# Mutating a nanobody against a YchJ-like domain

The target was the YchJ-like middle NTF2-like domain-containing protein from a Gammaproteobacteria bacterium.

Target sequence: MVRQNEWQCPCESGLVYLACCGPLLSRTTHAETAEALMRSRYTAYVRNDLDYLQSTWHPEYRPEKLPDIDNQKWLGLKIRRVEGGDKGSLEGIVEFVARFKSGSMRSRLHEISRFVWESDRWYYTTGEFVE

Starting nanobody, numbered sequentially along its chain: QVQLVETGGGLVQPGGSLRLSCTASGFNLFFFRTTWYRQAPGKQRELVAVIRPLAGGTNYTDSVRGRFTISRDNTKNMVYLQMNSLKPEDTAVYYCNVRGGDSWGQGTQVTVSS

The two are predicted to dock like this:
Amino acid sequence: MVRQNEWQCPCESGLVYLACCGPLLSRTTHAETAEALMRSRYTAYVRNDLDYLQSTWHPEYRPEKLPDIDNQKWLGLKIRRVEGGDKGSLEGIVEFVARFKSGSMRSRLHEISRFVWESDRWYYTTGEFVE
Amino acid sequence: QVQLVETGGGLVQPGGSLRLSCTASGFNLFFFRTTWYRQAPGKQRELVAVIRPLAGGTNYTDSVRGRFTISRDNTKNMVYLQMNSLKPEDTAVYYCNVRGGDSWGQGTQVTVSS
């Protein structure tokens, strides 16, 4: 079945996938900003791309193994705030809300996420969760 | 359909160790804040340890810091509480819970006695 919104990037940037997260997930290029990395990681969750999630997670923070996430349905992403993380910066913060359904449970991730520029690319590290 | 089950409690001597397990069915713990609580006889239920979603940042109440470790096995969808250097004051029924309050288990008894 072809989804009606597969043209639009799942990260809700307003761009089509191939002009937004597509090149990042394909590893054709790397995210130039913390926000771009954050959006691509959301899209990776949507597409169940565990390798991309692992490779963009800073080694010191990365979970040893990721779960199977095929019982997740992602319902949307909203960026609340971005601090730093521009091209050329060493650190960035992205606050976001991502809504999801896990089995029968609806919930959301509201995180103030931290990113670092290291070894010529951006990595997600960790963040603070807002209740 | 959402259920949490605690296991691993028992009787142990002071200085001993136990590992508690929290198992969920119907949802993925990776995406939820999971908290261990305990309730000793005659006392209110108190927070013991927290593991956050995703990267799994942790926090502990002061009385257990350095002795207890909360962790998550993402492939088994389980959260653990490793309890070392147990003291009589750790005696309680231990519960795991996820954010939202609707996913309570029945608890598991830990008794630390010489």

All structures and outcomes here were computed, and none was confirmed by experiment.

## Round 1: L54F

L54F, in CDR2, ranked far lower than the starting design. The leucine had rested against the target's W57, L109 and F129, whereas the mutant could not be docked with confidence. A rigid aromatic ring may fit poorly among these large side chains. The starting design remained the current lead.

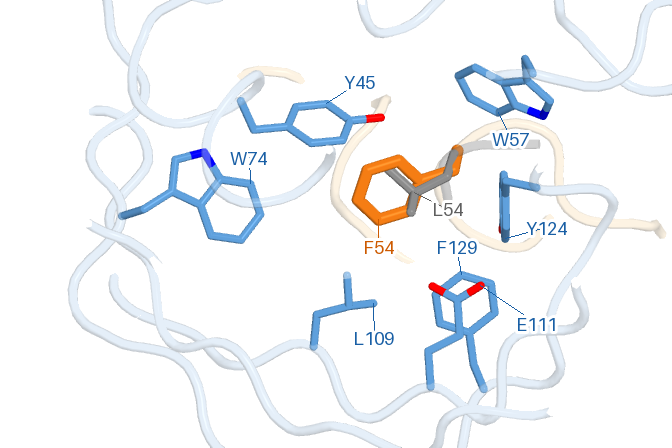
L54F near target W57, L109 and F129, with the old side chain gray, the new one orange and target residues blue. Dashes in these pictures mark polar contacts in a single prediction; the text goes by what most predictions agree on, which may be fewer bonds.

## Round 2: F32L

With F32L in CDR1, the modelled interface deteriorated. Phenylalanine had covered the target's strand residues F100, S102, M105 and S107; leucine reached only F100 and M105. Binder R99 also came near the like-charged target R108. Hydrophobicity alone apparently could not replace the broad ring, and F32 stayed.

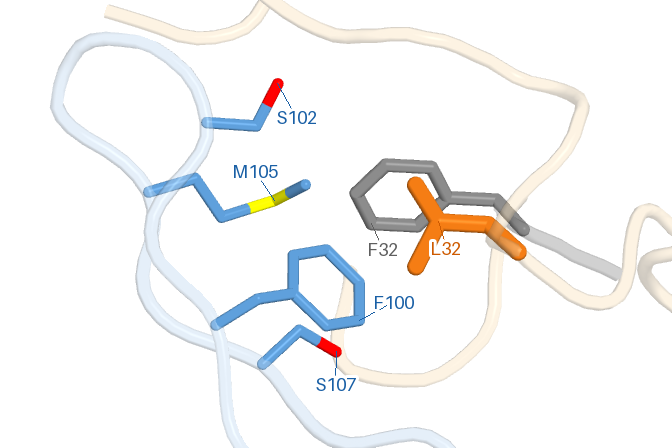
F32L beside target F100, S102, M105 and S107.

## Round 3: G101L

The CDR3 mutation G101L was predicted to stabilize the complex. Glycine, lacking a side chain, had made no lasting contact, but leucine lay against the target's M105. Covering more of this nonpolar side chain probably supplied the gain. The mutant became the current lead.

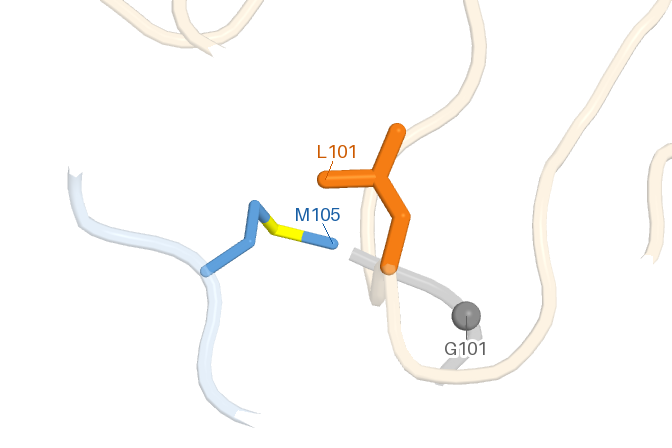
G101L and target M105, with the old binder superposed on the new pose.

## Round 4: L101S

L101S ranked worse than the current lead. Serine only grazed the target's M105, and although the backbone of binder A55 gained a hydrogen bond to target T126, a small polar group seemed a poor partner for methionine. L101 was retained.

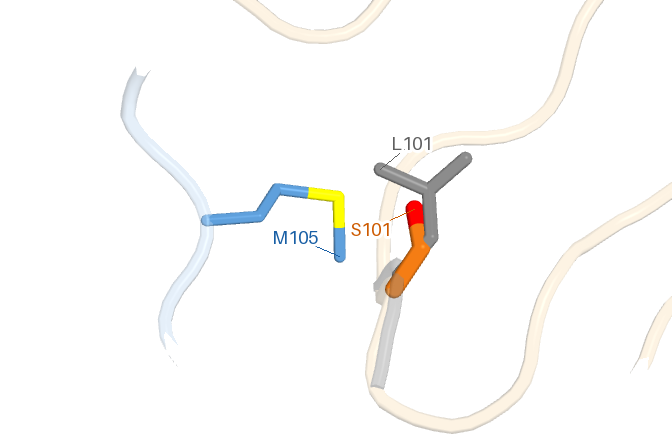
L101S next to target M105.

## Round 5: F30Y

F30Y, in CDR1, was predicted to destabilize the complex greatly and was discarded. Phenylalanine had nestled against the target's loop residues P63, L66 and P67, of which tyrosine kept only P67. Binder L54 gained target Y45, but binder N28 lost P67, and framework residues N74 and T75 lost their hold on target K65. The added hydroxyl may have disturbed how the whole loop sat against the nanobody.

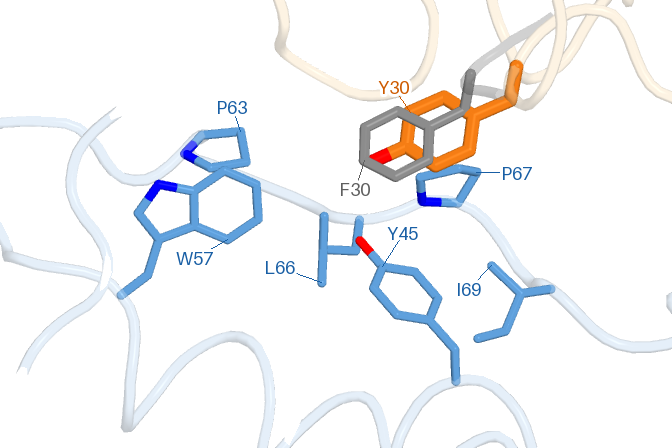
F30Y among target W57, P63, L66 and P67.

## Round 6: P53M

The modelled interface deteriorated sharply with P53M in CDR2. Methionine touched the target's L109 and F129 just as proline had, so the contacts did not explain the result. Proline restricts the backbone and may have held CDR2 in a useful shape. It was kept.

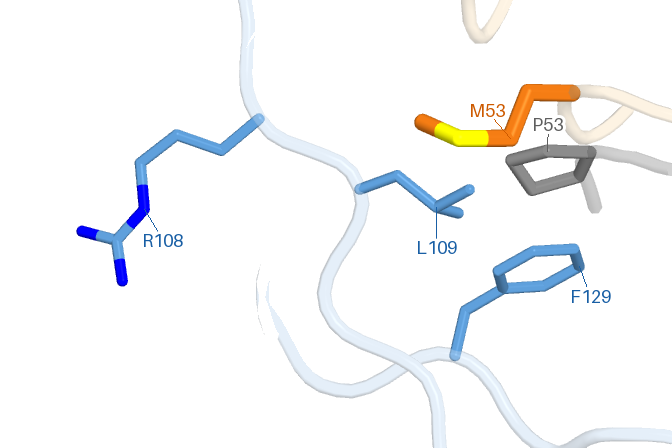
P53M beside target L109 and F129.

## Round 7: A55F

A55F, also in CDR2, ranked lower and was dropped. Alanine had only brushed the target's W57 and T126, while phenylalanine pressed against W57, P63 and L66. However, binder F30 lost L66, N28 lost target P67, and N74 lost its hydrogen bond to the target's K65 backbone. The ring appeared to compete for a surface already in use.

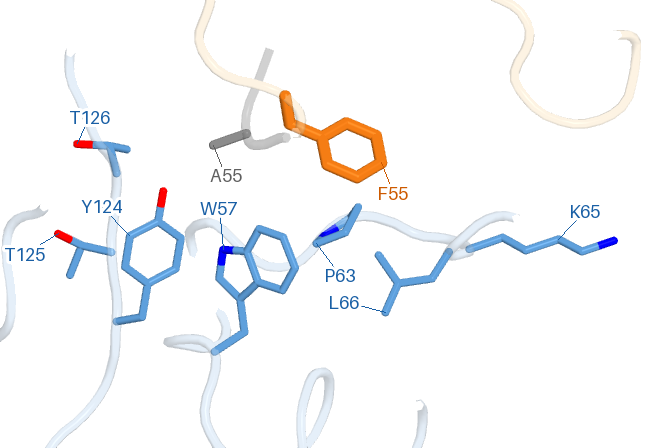
A55F near target W57, P63, L66 and T126.

## Round 8: F31Y/L101I

Together, F31Y in CDR1 and L101I in CDR3 ranked far worse. In the current lead, F31 sat in a pocket formed by the target's Y45, I69, Q72, W74 and F100, and L101 touched target M105. The double mutant had no reliable placement, so this round could not apportion the loss. Neither mutation was kept.

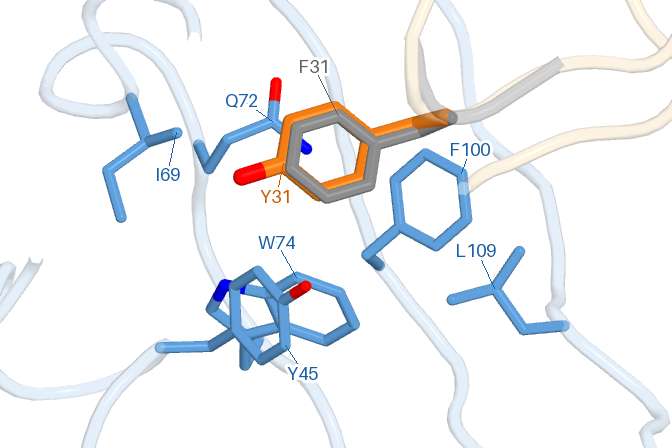
F31Y near target Y45, I69, Q72, W74 and F100, with the variant superposed on the earlier design's pose.

## Round 9: A55N

A55N left the ranking essentially unchanged. Where alanine had made only glancing contact, asparagine met the target's W57, P63 and T126 and hydrogen-bonded to T126 and the backbone of T125. Polar groups give up bonds to water on burial, which may have cancelled the benefit. The current lead kept A55.

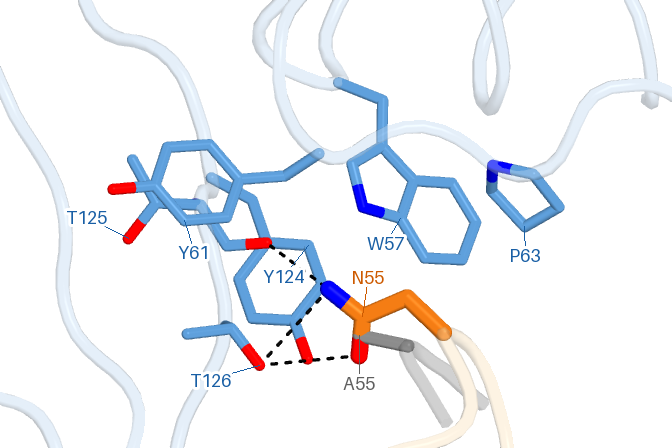
A55N with target W57, P63, T125 and T126.

## Round 10: L101M

With L101M, the modelled interface neither improved nor deteriorated appreciably, and leucine stayed. Methionine made only marginal contact with the target's M105. Binder A55 gained a backbone hydrogen bond to target T126, while binder L54 lost target L109. Serine had shown similarly faint contact yet ranked worse, so the contacts did not settle the difference; methionine's greater hydrophobicity may have mattered.

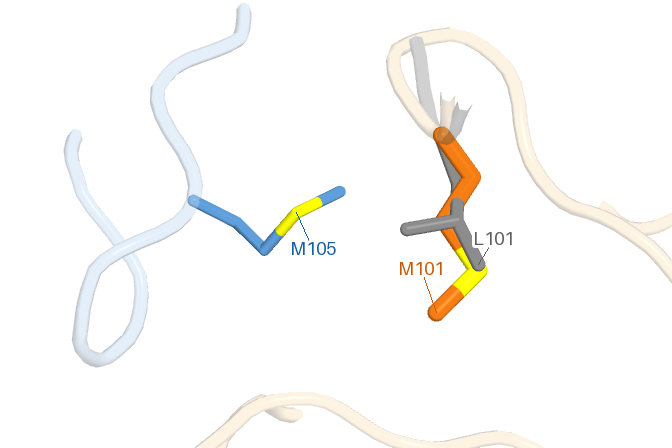
L101M next to target M105.

## Round 11: R33L/L54W

Combining R33L in CDR1 with L54W in CDR2 was predicted to destabilize the complex severely. Position 33 exchanged a faint contact with the target's E131 for one with F129. Tryptophan at 54 kept target L109, left F129 and reached Y45, W74 and F96, while binder N74 lost its bond to target K65. Trouble with a ring at 54 would agree with L54F, but R33L could also have contributed. Both were discarded.

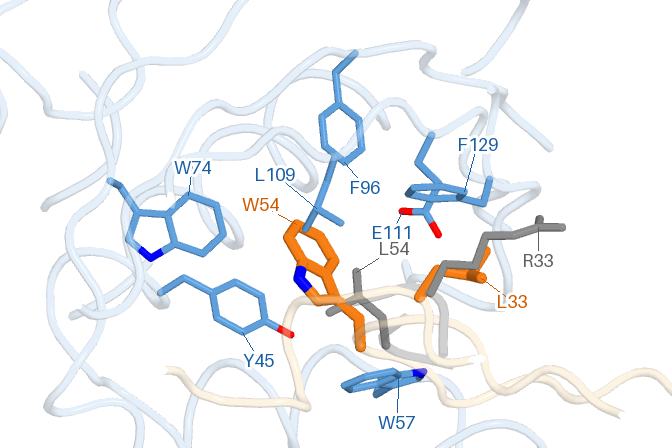
R33L/L54W with target Y45, W74, F96, L109 and F129.

## Round 12: N28I

The modelled interface improved with N28I in CDR1. Isoleucine gave up asparagine's hydrogen bond to the backbone of target D68, but kept the contact with P67 and added I69. The bond from the binder's own backbone to target S102 survived. Nonpolar packing seemed to suit this loop better than the polar bond, and the mutant became the current lead.

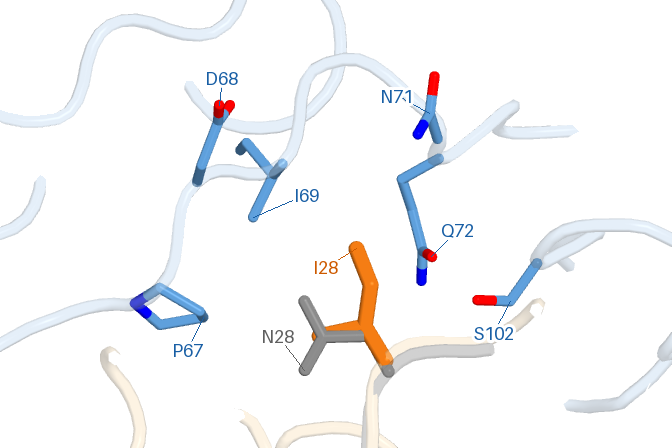
N28I near target P67, D68, I69 and S102.

## Round 13: F32S

F32S ranked far lower than the current lead. Serine made no persistent contact with the target, abandoning F100, S102, M105 and S107. Together with the milder loss from leucine, this suggested that the strand surface rewards broad nonpolar coverage. F32 remained.

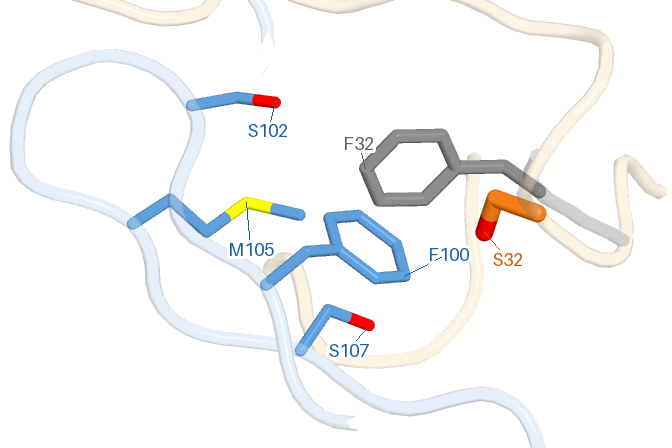
F32S facing target F100, S102, M105 and S107.

## Round 14: F31H/R33L

The CDR1 pair F31H/R33L ranked much worse and was set aside. F31 had filled the target pocket around Y45, W74 and F100, and R33 had skimmed target E131; the mutant yielded no trustworthy pose. A smaller, more polar ring could suit that pocket poorly, although its effect was inseparable from that of R33L.

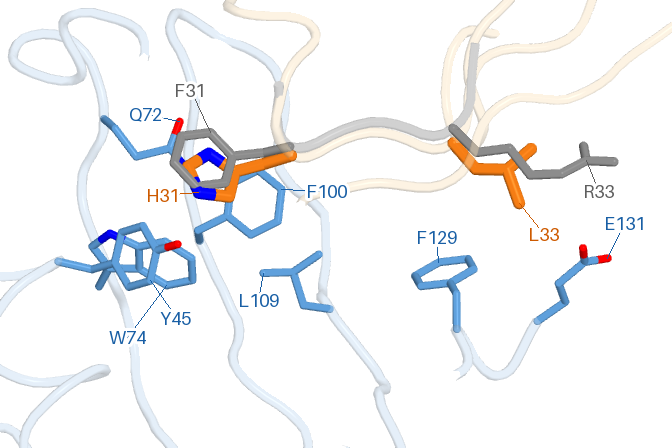
F31H/R33L near target Y45, W74, F100 and E131.

## Round 15: A55W

A55W was predicted to destabilize the complex greatly. Alanine had touched the target's P63, and tryptophan extended to W57 and L66 as well. Meanwhile, binder I28 lost target P67 and I69, and binder F30 lost W57. As with A55F, a large ring seemed to win its contacts at the expense of CDR1. Alanine was retained.

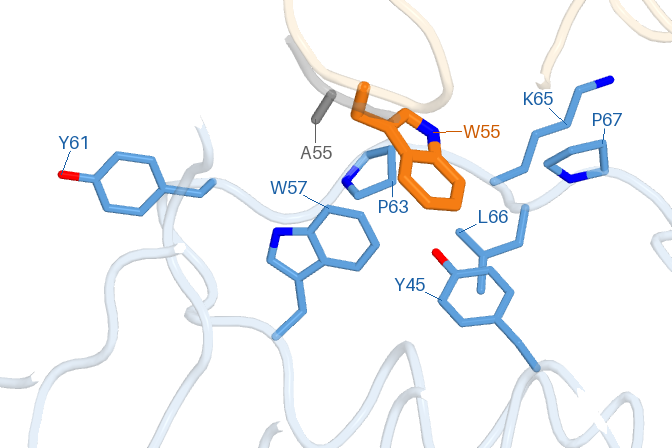
A55W among target W57, P63, L66 and P67.

## Round 16: F31Y

With F31Y alone, the modelled interface deteriorated sharply. The binder shifted, and tyrosine kept only the target's Y45 from the original pocket. Binder L54 gained Y45, but I28 lost target I69, and F30 lost target W57 and P63. The pocket probably could not accommodate a hydroxyl, which may also account for round 8. F31 stayed.

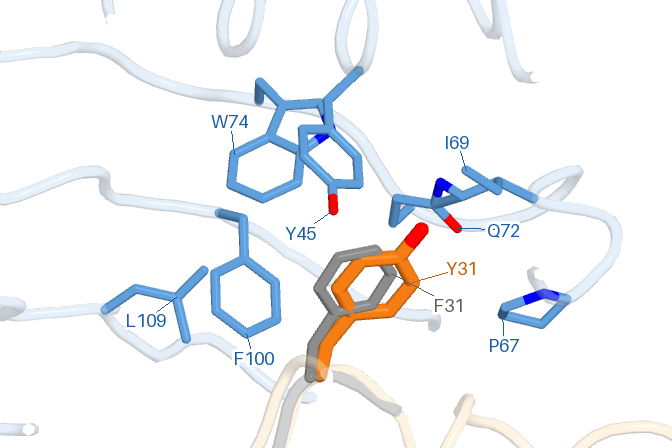
F31Y with target Y45, I69, Q72, W74 and F100.

## Round 17: R52Q/G100E

R52Q in CDR2 and G100E in CDR3 together ranked higher. Glutamine preserved arginine's contact with the target's F129. Where glycine had scarcely reached target M105, glutamate lay against M105 and S107 and hydrogen-bonded to S107, a natural partner for a carboxylate. Binder R99 lost its contact with target E131. Neither mutation was tested alone, so the gain belonged to the pair, and both entered the current lead.

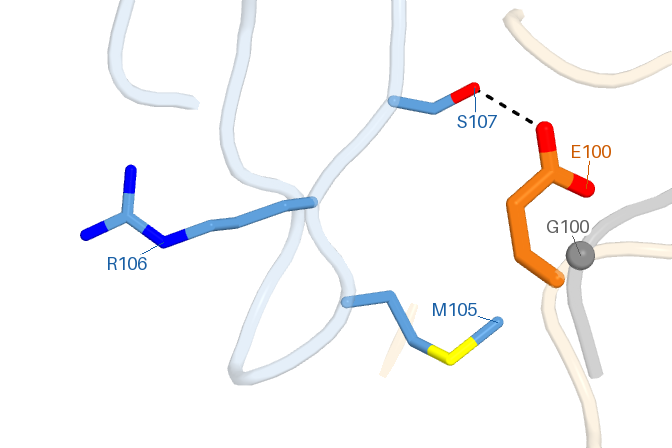
G100E beside target M105, R106 and S107.

## Round 18: F30M/E100H

F30M/E100H, spanning CDR1 and CDR3, ranked worse. Methionine kept the target's L66 and P67 but lost W57 and P63. Histidine still hydrogen-bonded to target S107 but left M105, and binder R99 regained target E131. Reduced packing at either site could explain the decline, and neither mutation was adopted.

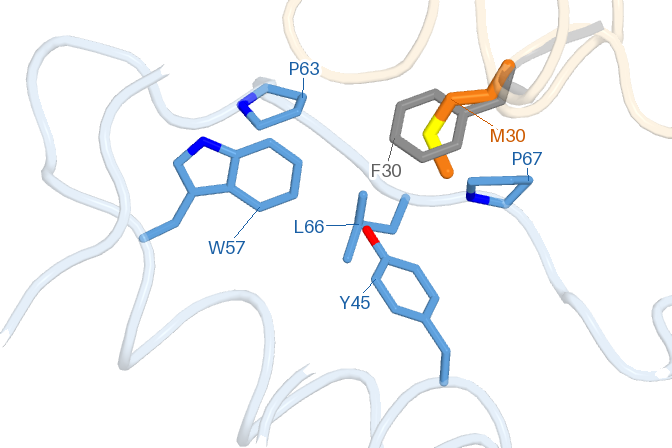
F30M among target W57, P63, L66 and P67.

## The resulting design

The best design carried N28I/R52Q/G100E/L101 relative to the start, the leucine coming from G101L. It ranked far better than the starting nanobody, and its interface was predicted with confidence.

Final sequence: QVQLVETGGGLVQPGGSLRLSCTASGFILFFFRTTWYRQAPGKQRELVAVIQPLAGGTNYTDSVRGRFTISRDNTKNMVYLQMNSLKPEDTAVYYCNVRELDSWGQGTQVTVSS

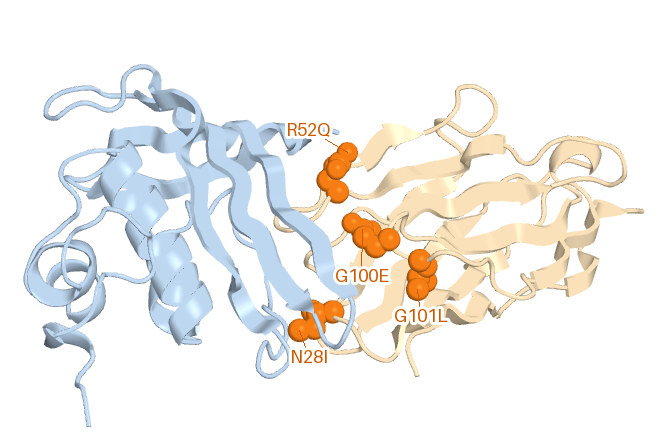
The whole final complex, with the target pale blue, the binder pale orange and the side chains that differ from the start as orange spheres.

## What this target wants from a binder

The predictions favored an interface built on the phenylalanines of CDR1. Binder F30 covered the target's W57, P63, L66 and P67; F31 filled the pocket of Y45, I69, Q72, W74 and F100; and F32 spanned F100, S102, M105 and S107. In CDR2, proline at 53 and leucine at 54 were preferred against target L109 and F129, with a compact alanine or asparagine at 55.

Around this core, the models favored isoleucine at binder position 28, against target P67 and I69, and leucine at 101, against target M105, where methionine did about as well. Binder Q52 and E100 were favored as a pair, with the glutamate bonding to target S107. The value of binder R33 remained unresolved, since it was never changed alone.

The predictions argued against tyrosine at binder positions 30 or 31, smaller side chains at 32, replacing P53 with methionine, serine at 101, and large rings at 54 or 55. Added contacts were most promising where they left the existing CDR1 packing intact.